# Side-chain swaps in a minibinder against a bacterial Dps family protein

The target is a Dps family protein from bacteria.

Target sequence: METVKKMNSYLADLAVMNVKLHNLHWNVVGKQFVSIHKFTEELYEDLFEKYDAVAEELKMLGEIPASTMVEYLKITDVKEESPRAFTVEEVLDHLVSDLNILKTKALHIRKSASEEDSFAVANMMEDHSSEYNKNLWFLKAMLAA

Starting binder: HELAIELFIAYMRFRRPLRRLLRRARRRNRRRPRNNRRNGRNNRRRRRRNRRRDRRFRRLFKKLTRAFFFFLMRIFLELNS

This is the structural model for those sequences.
């Protein structure tokens, strides 16, 4: 089913983002370290709840979610970064890029799910997209400053 | 910049427990009733009521998080003016 394939792709991104956000969380440097350390933590907590929710929706559709790191790495569009020091600006740039990937996939799932009358999935993706829009607006405002 | 980050963190911390409540309510509303399975008409009516309840709870969630978001953004804008 087309929606299921899209949901697994999105699930892979959410899983890889958890690891990537921890890299950014630990390795940001600069005067704003404490704030970005806290912000990336809130974000990986938030995205991990989305990860679980998407997997549970797949289960309710009668599917077995993709659930190994090998499979996630094969299908993710999120680009990992080597462990290193990141400036605050670098962290914000990565977050904007990655949240746009997540938003785009959420919107594609919403469209596919609506066409298939999978309204629980479509509603979840609408909520995810709205939250990403607020995150992106805030991040872009910080970068413009 | 520090205050703006802290305000957005507060918004995310406010939103997360509410989203958890919404998710739990949706799961409860999708469980099959323990009641007698008499016919398809009764099942359709029950599903319609559950969907209405889910939509109302979802709208309340959005109103509360939006109100808090705008409250925080108002404080942010006033501090930067």
């Amino acid at each position: 089913m087309e929606t299921v394939k899209k949901m697994n792709s999105y699930l892979a991104d959410l899983a890889v983002m958890n690891v990537k956000l921890h890299n950014l969380h630990w390795n940001v440097v600069g005067k704003q370290f404490v704030s970005i350390h806290k912000f990336t933590e809130e974000l990986y907590e938030d995205l991990f709840e989305k990860y679980d929710a998407v997997a549970e929706e797949l289960k309710m559709l009668g599917e077995i979610p993709a659930s190994t790191m090998v499979e996630y790495l094969k299908i993710t569009d999120v680009k990992e970064e080597s462990p290193r020091a990141f400036t605050v600006e670098e962290v914000l740039d990565h977050l904007v890029s990655d949240l746009n990937i997540l938003k785009t996939k959420a919107l594609h799932i919403r469209k596919s799910a609506s066409e298939e009358d999978s309204f629980a999935v479509a509603n979840m993706m609408e909520d995810h997209s709205s939250e990403y829009n607020k995150n992106l607006w805030f991040l872009k405002a910080m970068l413009a400053a | 910049h520090e205050l703006a980050i802290e305000l957005f963190i507060a918004y995310m911390r406010f939103r997360r427990p509410l989203r958890r409540l919404l998710r739990r309510a949706r799961r409860r509303n999708r469980r099959r009733p323990r009641n007698n399975r008499r016919n398809g008409r009764n099942n359709r009516r029950r599903r319609r009521r559950n969907r209405r309840r889910d939509r109302r709870f979802r709208r309340l969630f959005k109103k509360l998080t939006r109100a808090f978001f705008f409250f925080l953004m108002r404080i942010f804008l006033e501090l930067n003016s």

All structures and binding effects here are computed, and none has been tested at the bench.

## 1. F8A/K62R

As far as binding the target goes, F8A/K62R is predicted to be neutral. In the binder's first helix, F8 rests against target F39, N135 and F138. Alanine keeps both phenylalanine contacts and loses N135. In the second helix, K62 forms a salt bridge with target D127, whereas arginine only grazes E126 and D127.

Meanwhile, binder A4 and Y11 pick up target A141 and F138, respectively, which may offset the losses. The starting design remains the reference, meaning the best design so far and the parent of the next mutant.

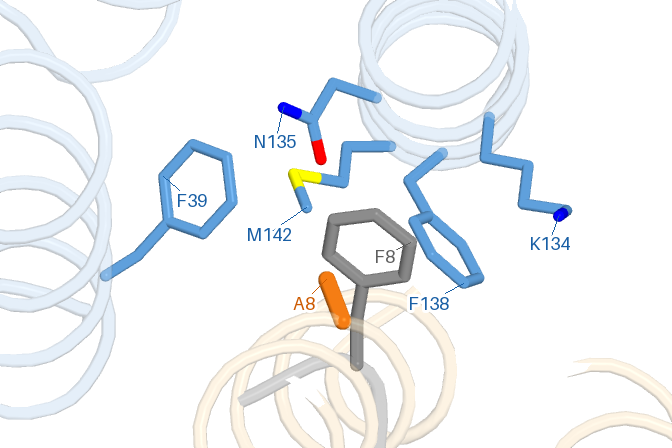
F8A near target F39, N135 and F138, with the old side chain in gray, the new one in orange and target residues in blue. Throughout, dashed lines are the polar contacts of just the one model drawn; the text goes by what most predictions agree on, which may be fewer bonds.

## 2. K62R/M73K

Judged against the reference, the K62R/M73K mutant's predicted hold on the target is firmer. Both second-helix positions keep their partners: R62 bridges to target D127, and K73 lies against target W137 as methionine did. Lysine can plausibly do this because its charged tip sits on a long hydrocarbon stem.

Binder A4 also gains contact with target A141 and M142, although binder E6 loses its salt bridge to target K38. These contacts don't clearly explain the gain, and neither swap can be credited alone. Both are carried into the new reference.

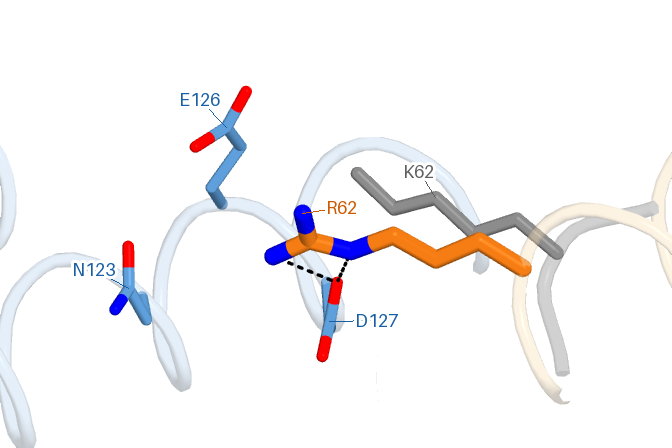
K62R beside target N123, E126 and D127.

## 3. R30H/R66L

Next is R30H/R66L, whose predicted binding is weaker than that of the reference. Binder R30, far along the first helix, touches target M60 and forms a salt bridge with E57. Histidine, shorter and mostly uncharged, keeps only M60. Binder position 66 just brushes target K134 as either arginine or leucine.

The lost bridge is a possible cause, but the paired swaps leave that open. Neither is kept.

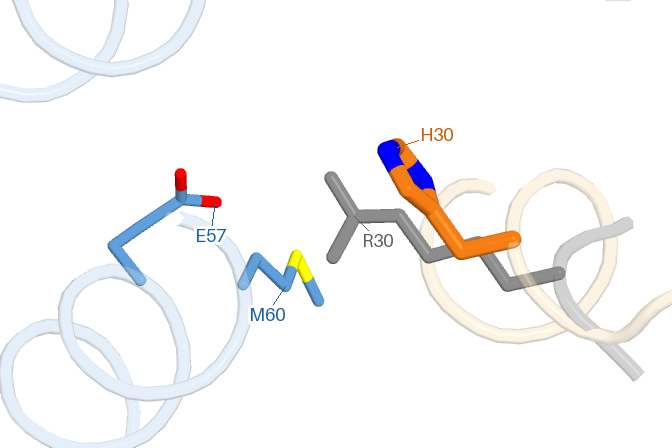
R30H beside target E57 and M60.

## 4. F61Y

Provided F61Y is present, the binder's hold on the target is expected to tighten. F61, in the second helix, makes only glancing contact with target E131. Tyrosine adds a hydroxyl to the same ring and hydrogen-bonds to that glutamate. Binder R19 also gains a hydrogen bond to the backbone of target D46.

This is a single swap, so the gain belongs to it, most likely because the target carboxylate now has a donor where it had only a nonpolar ring. Y61 joins the reference.

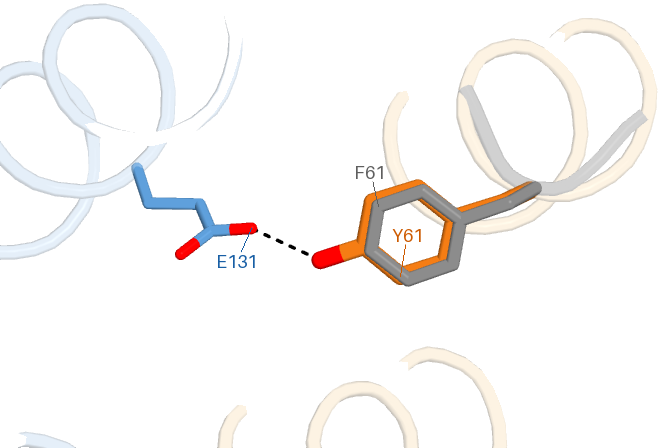
F61Y next to target E131.

## 5. R30K/F69D

With R30K/F69D in place, the binder is predicted to underperform the reference by a wide margin. Binder F69, in the second helix, sits against target K134, W137 and F138. Aspartate retains only K134, leaving a small charged group where a ring covered two aromatics. Binder K30 actually forms a salt bridge with target E57 and contacts M60, whereas R30 only skims the surface in this model of the reference.

Losing the aromatic contacts looks like the larger problem, though it isn't isolated. Both swaps are dropped.

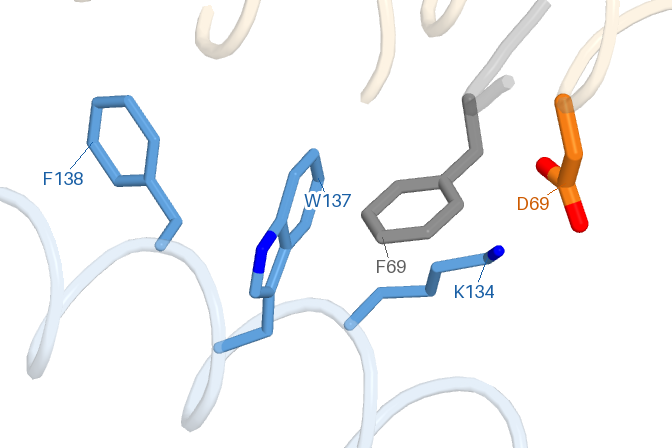
F69D facing target K134, W137 and F138.

## 6. E2D/R15E

For binding to the target, E2D/R15E comes out neutral in the prediction. Near the binder's N-terminus, E2D moves a hydrogen bond from target S35 to Q32. The bigger chemical change is in the first helix, where R15 bridges to target D46 and E131 and hydrogen-bonds to N135 and the E131 backbone. Glutamate loses those bonds and puts negative charge near both acids, though it still touches E131.

Two things may compensate: the arginine's unfavorable proximity to target K50 is gone, and binder Y11 now hydrogen-bonds to target E131. The reference stands.

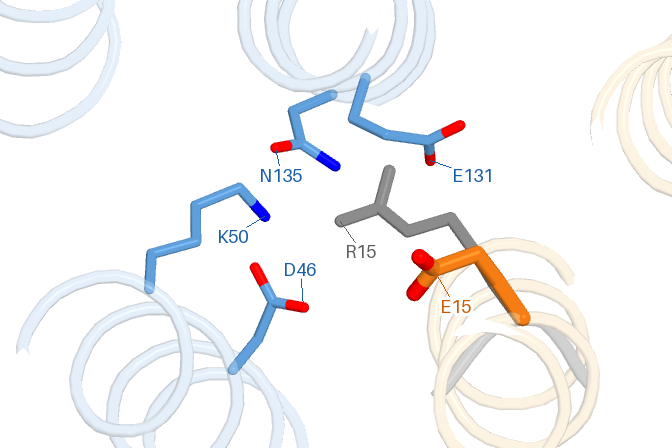
R15E among target D46, K50, E131 and N135.

## 7. I5D/Y61R

Compared with the reference, the I5D/Y61R mutant's predicted hold is far looser. The model can't place this binder reliably, so there are no new contacts to interpret.

In the reference, binder I5 nestles against target S35, I36 and M142, a largely nonpolar spot where burying aspartate would probably be costly. Y61R also replaces the tyrosine that bonds to target E131. Either swap or both could be responsible, and neither is kept.

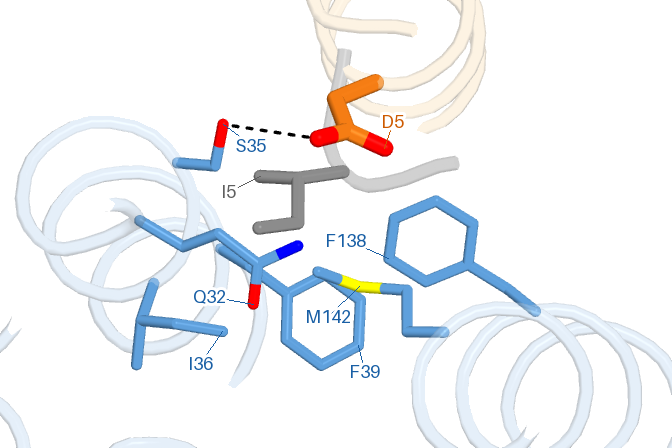
I5D shown with target S35, I36 and M142.

## 8. H1S/D54E

For H1S/D54E, modelled binding is stronger than that of the reference. H1, in the binder's N-terminal loop, touches target Q32 and hydrogen-bonds to the M142 backbone. Serine gives up Q32 and bonds to M142 backbone to backbone. Binder position 54, in the second helix, has no consistent target partner before or after.

Elsewhere, binder R26 switches its salt bridge from target E57 to D127, and binder R58 gains a hydrogen bond to the backbone of target N123. A small shift in seating may be behind the gain, but it can't be assigned to either swap. This mutant becomes the reference.

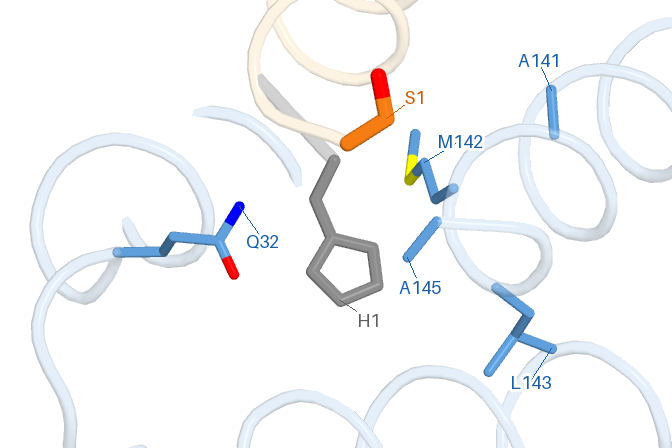
H1S near target Q32, M142 and A145.

## 9. R15E

With R15E alone, the binder's grip on the target is expected to hold. Again, glutamate gives up arginine's bonds to target D46, E131 and N135 while staying against E131, and binder Y11 gains a hydrogen bond to that residue. Binder R19 loses its own bridge to target E131.

With no second swap to mask the effect, this suggests that positive charge at position 15 is dispensable, however well connected the arginine looks. There is no gain, so R15 stays.

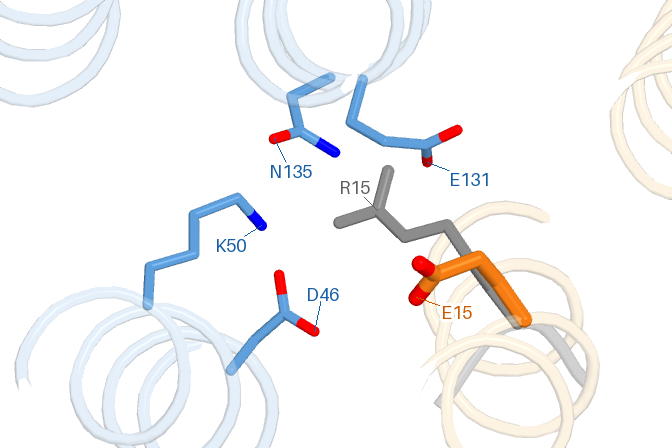
R15E with target D46, K50, E131 and N135 around it.

## 10. R15E/R55T

With R15E/R55T in place, the binder appears in the model to match the reference. Binder E15 once more sits near target D46 and E131, and binder Y11 now hydrogen-bonds to both E131 and K134 on the target. R55, in the binder's second helix, has no lasting target contact, and threonine only brushes target F119.

Position 55 seems to contribute little either way. The reference is unchanged.

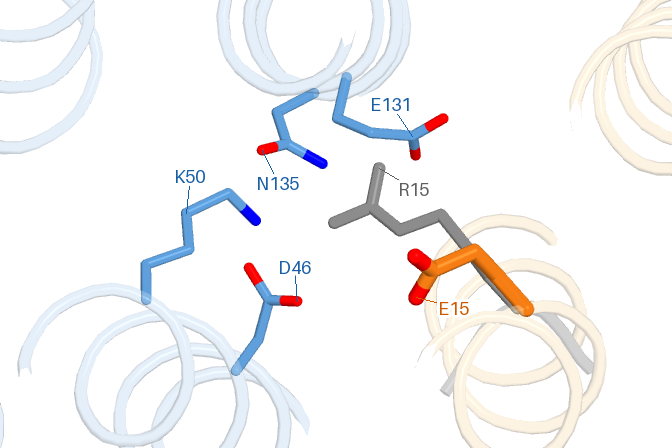
R15E of the double mutant, near target D46, K50, E131 and N135.

## 11. I5L/R30K

As for binding the target, I5L/R30K is predicted to be strongly detrimental. Binder L5 keeps isoleucine's contacts with target S35, I36 and M142 and adds F39 and F138. However, binder A4 loses target A141 and M142, and binder F8 loses M142 as well. At binder position 30, lysine stays on target M60 but lacks arginine's bridge to E57.

Leucine's different branching may push its neighbors out of place, so touching more residues need not mean a better fit. R30K appears in mutant 5 too, however, and could share the blame. Both swaps are discarded.

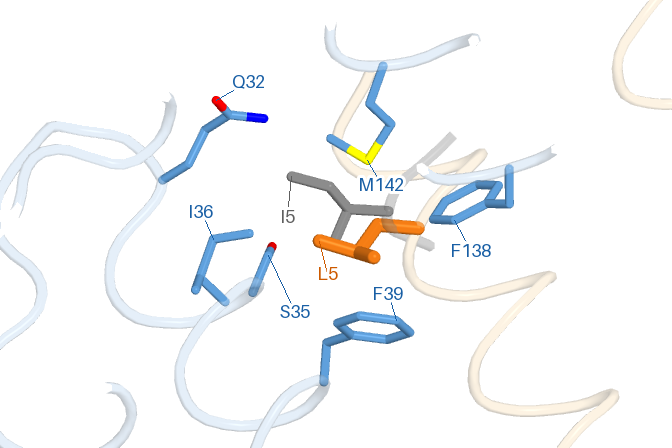
I5L against target S35, I36, F39, F138 and M142.

## 12. R27A

Set against the reference, R27A's predicted hold is neither firmer nor looser. Binder R27, in the first helix, forms salt bridges with target D52 and E56, and alanine has no regular contact with the target.

Exposed salt bridges often add little because water competes for both charges. Binder R23 also engages the same acids in the reference, which may make R27 redundant. The swap isn't adopted.

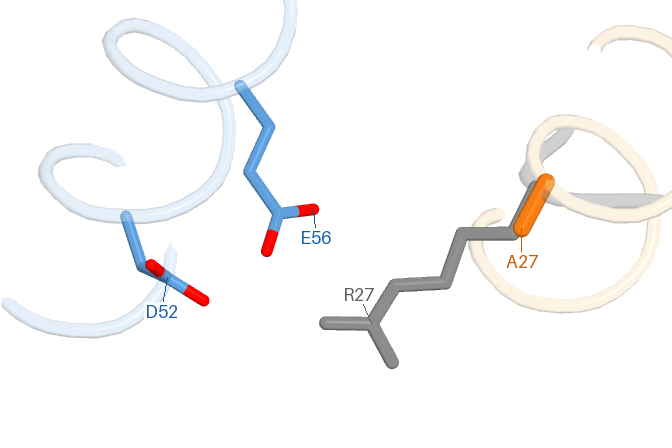
R27A opposite target D52 and E56.

## 13. R15F

In the case of R15F, computed binding is much weaker than that of the reference. Phenylalanine loses arginine's interactions with target D46, E131 and N135 and finds no stable replacement. Binder A4 also loses target A141 and M142, and binder I5 loses target I36.

Since glutamate is tolerated here, lost positive charge is an unlikely explanation on its own. More plausibly, this polar site accepts a flexible, hydrophilic side chain that stays against E131, while a rigid nonpolar ring fits poorly and unsettles the helix's seating. R15 is retained.

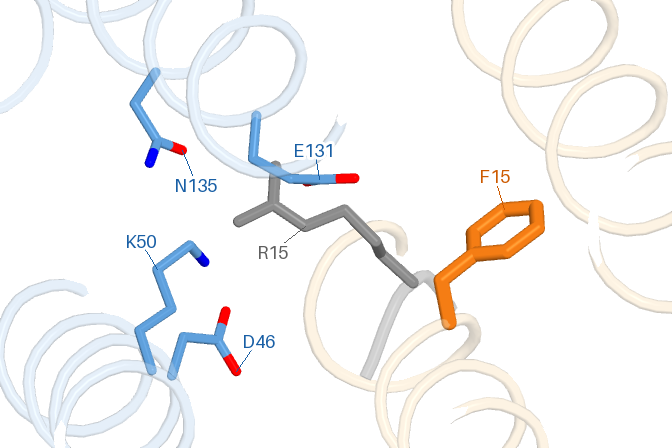
R15F shown with target D46, K50, E131 and N135.

## 14. A4Y

Once A4Y is introduced, the binder's hold is predicted to loosen. Binder A4, early in the first helix, tucks against target A141 and M142. Tyrosine keeps M142 but exchanges A141 for A145.

The likely reading is that a methyl group suits this close approach between helices, while a large ring has to point elsewhere. The reference keeps alanine.

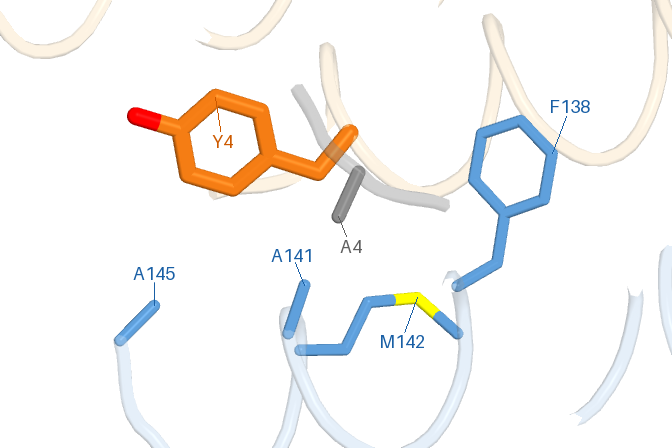
A4Y beside target A141, M142 and A145.

## 15. Y11L/R19N

With Y11L/R19N, the binder is expected to fall short of the reference. Both positions are in the first helix. L11 preserves tyrosine's contacts with target K134 and F138. R19 bridges to target D46, E49 and E131 and bonds to the D46 backbone, despite lying near K50, whereas the shorter, neutral asparagine hardly reaches E49.

Losing that network is the more obvious explanation, though Y11L may contribute. Neither swap goes forward.

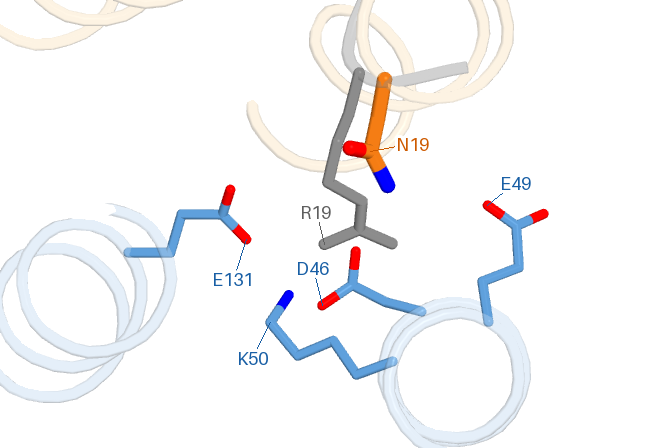
R19N near target D46, E49, K50 and E131.

## 16. R66N

In terms of predicted binding, R66N is neutral. Binder R66, in the second helix, places its positive charge near target K134. Asparagine removes that pairing and hydrogen-bonds to the lysine instead.

The chemistry looks more favorable, so the contacts don't explain the lack of gain. The reference keeps R66.

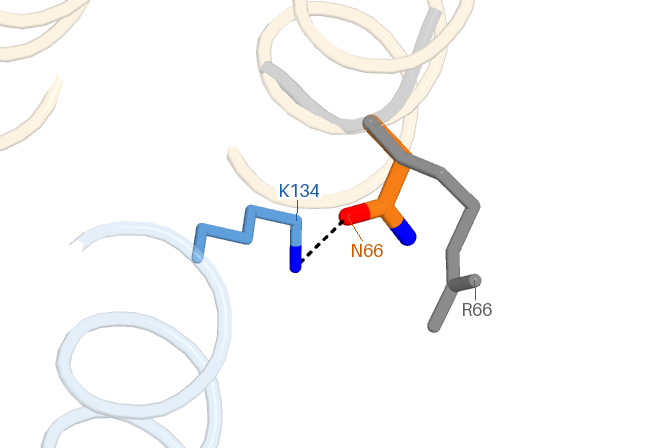
R66N next to target K134.

## The best design

The best design overall is mutant 8, which carries H1S/D54E/F61Y/K62R/M73K. Its predicted binding is far better than that of the starting design, and its interface is modelled with confidence.

Final binder: SELAIELFIAYMRFRRPLRRLLRRARRRNRRRPRNNRRNGRNNRRRRRRNRRRERRFRRLYRKLTRAFFFFLKRIFLELNS

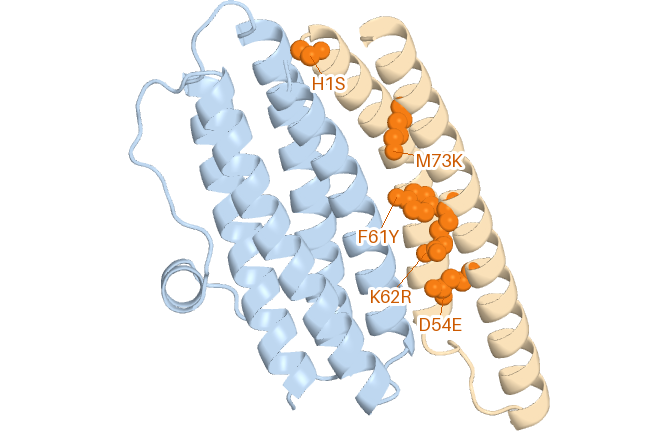
The final complex, with the target in pale blue, the binder in pale orange and the side chains that differ from the start as orange spheres.

## What this target wants

The predictions favor close nonpolar contact with target I36, F39, W137, F138, A141 and M142. On the binder, that means a small residue at position 4, isoleucine at 5 and an aromatic ring at 69, although the evidence for the last two comes from paired swaps. F8 also lies on this patch, but alanine is tolerated there alongside K62R.

Along the target's acidic surface, the predictions favor long basic side chains, with binder R19 reaching target D46, E49 and E131, and binder R58 and R62 reaching E126 and D127. R30, near target E57, is worth keeping, since every mutant replacing it fares worse, though always with a second swap. The clearest single improvement is tyrosine at binder position 61, which gives target E131 a hydrogen-bond donor. S1, E54, R62 and K73 are supported only in the pairs that introduced them.

Not every charge matters: binder positions 27 and 66 tolerate alanine and asparagine, respectively, and position 15 accepts arginine or glutamate. The models argue against a bulky ring at 4 or a nonpolar ring at 15 and, less directly, against aspartate at 5 or 69, leucine at 5, or a short neutral side chain at 19.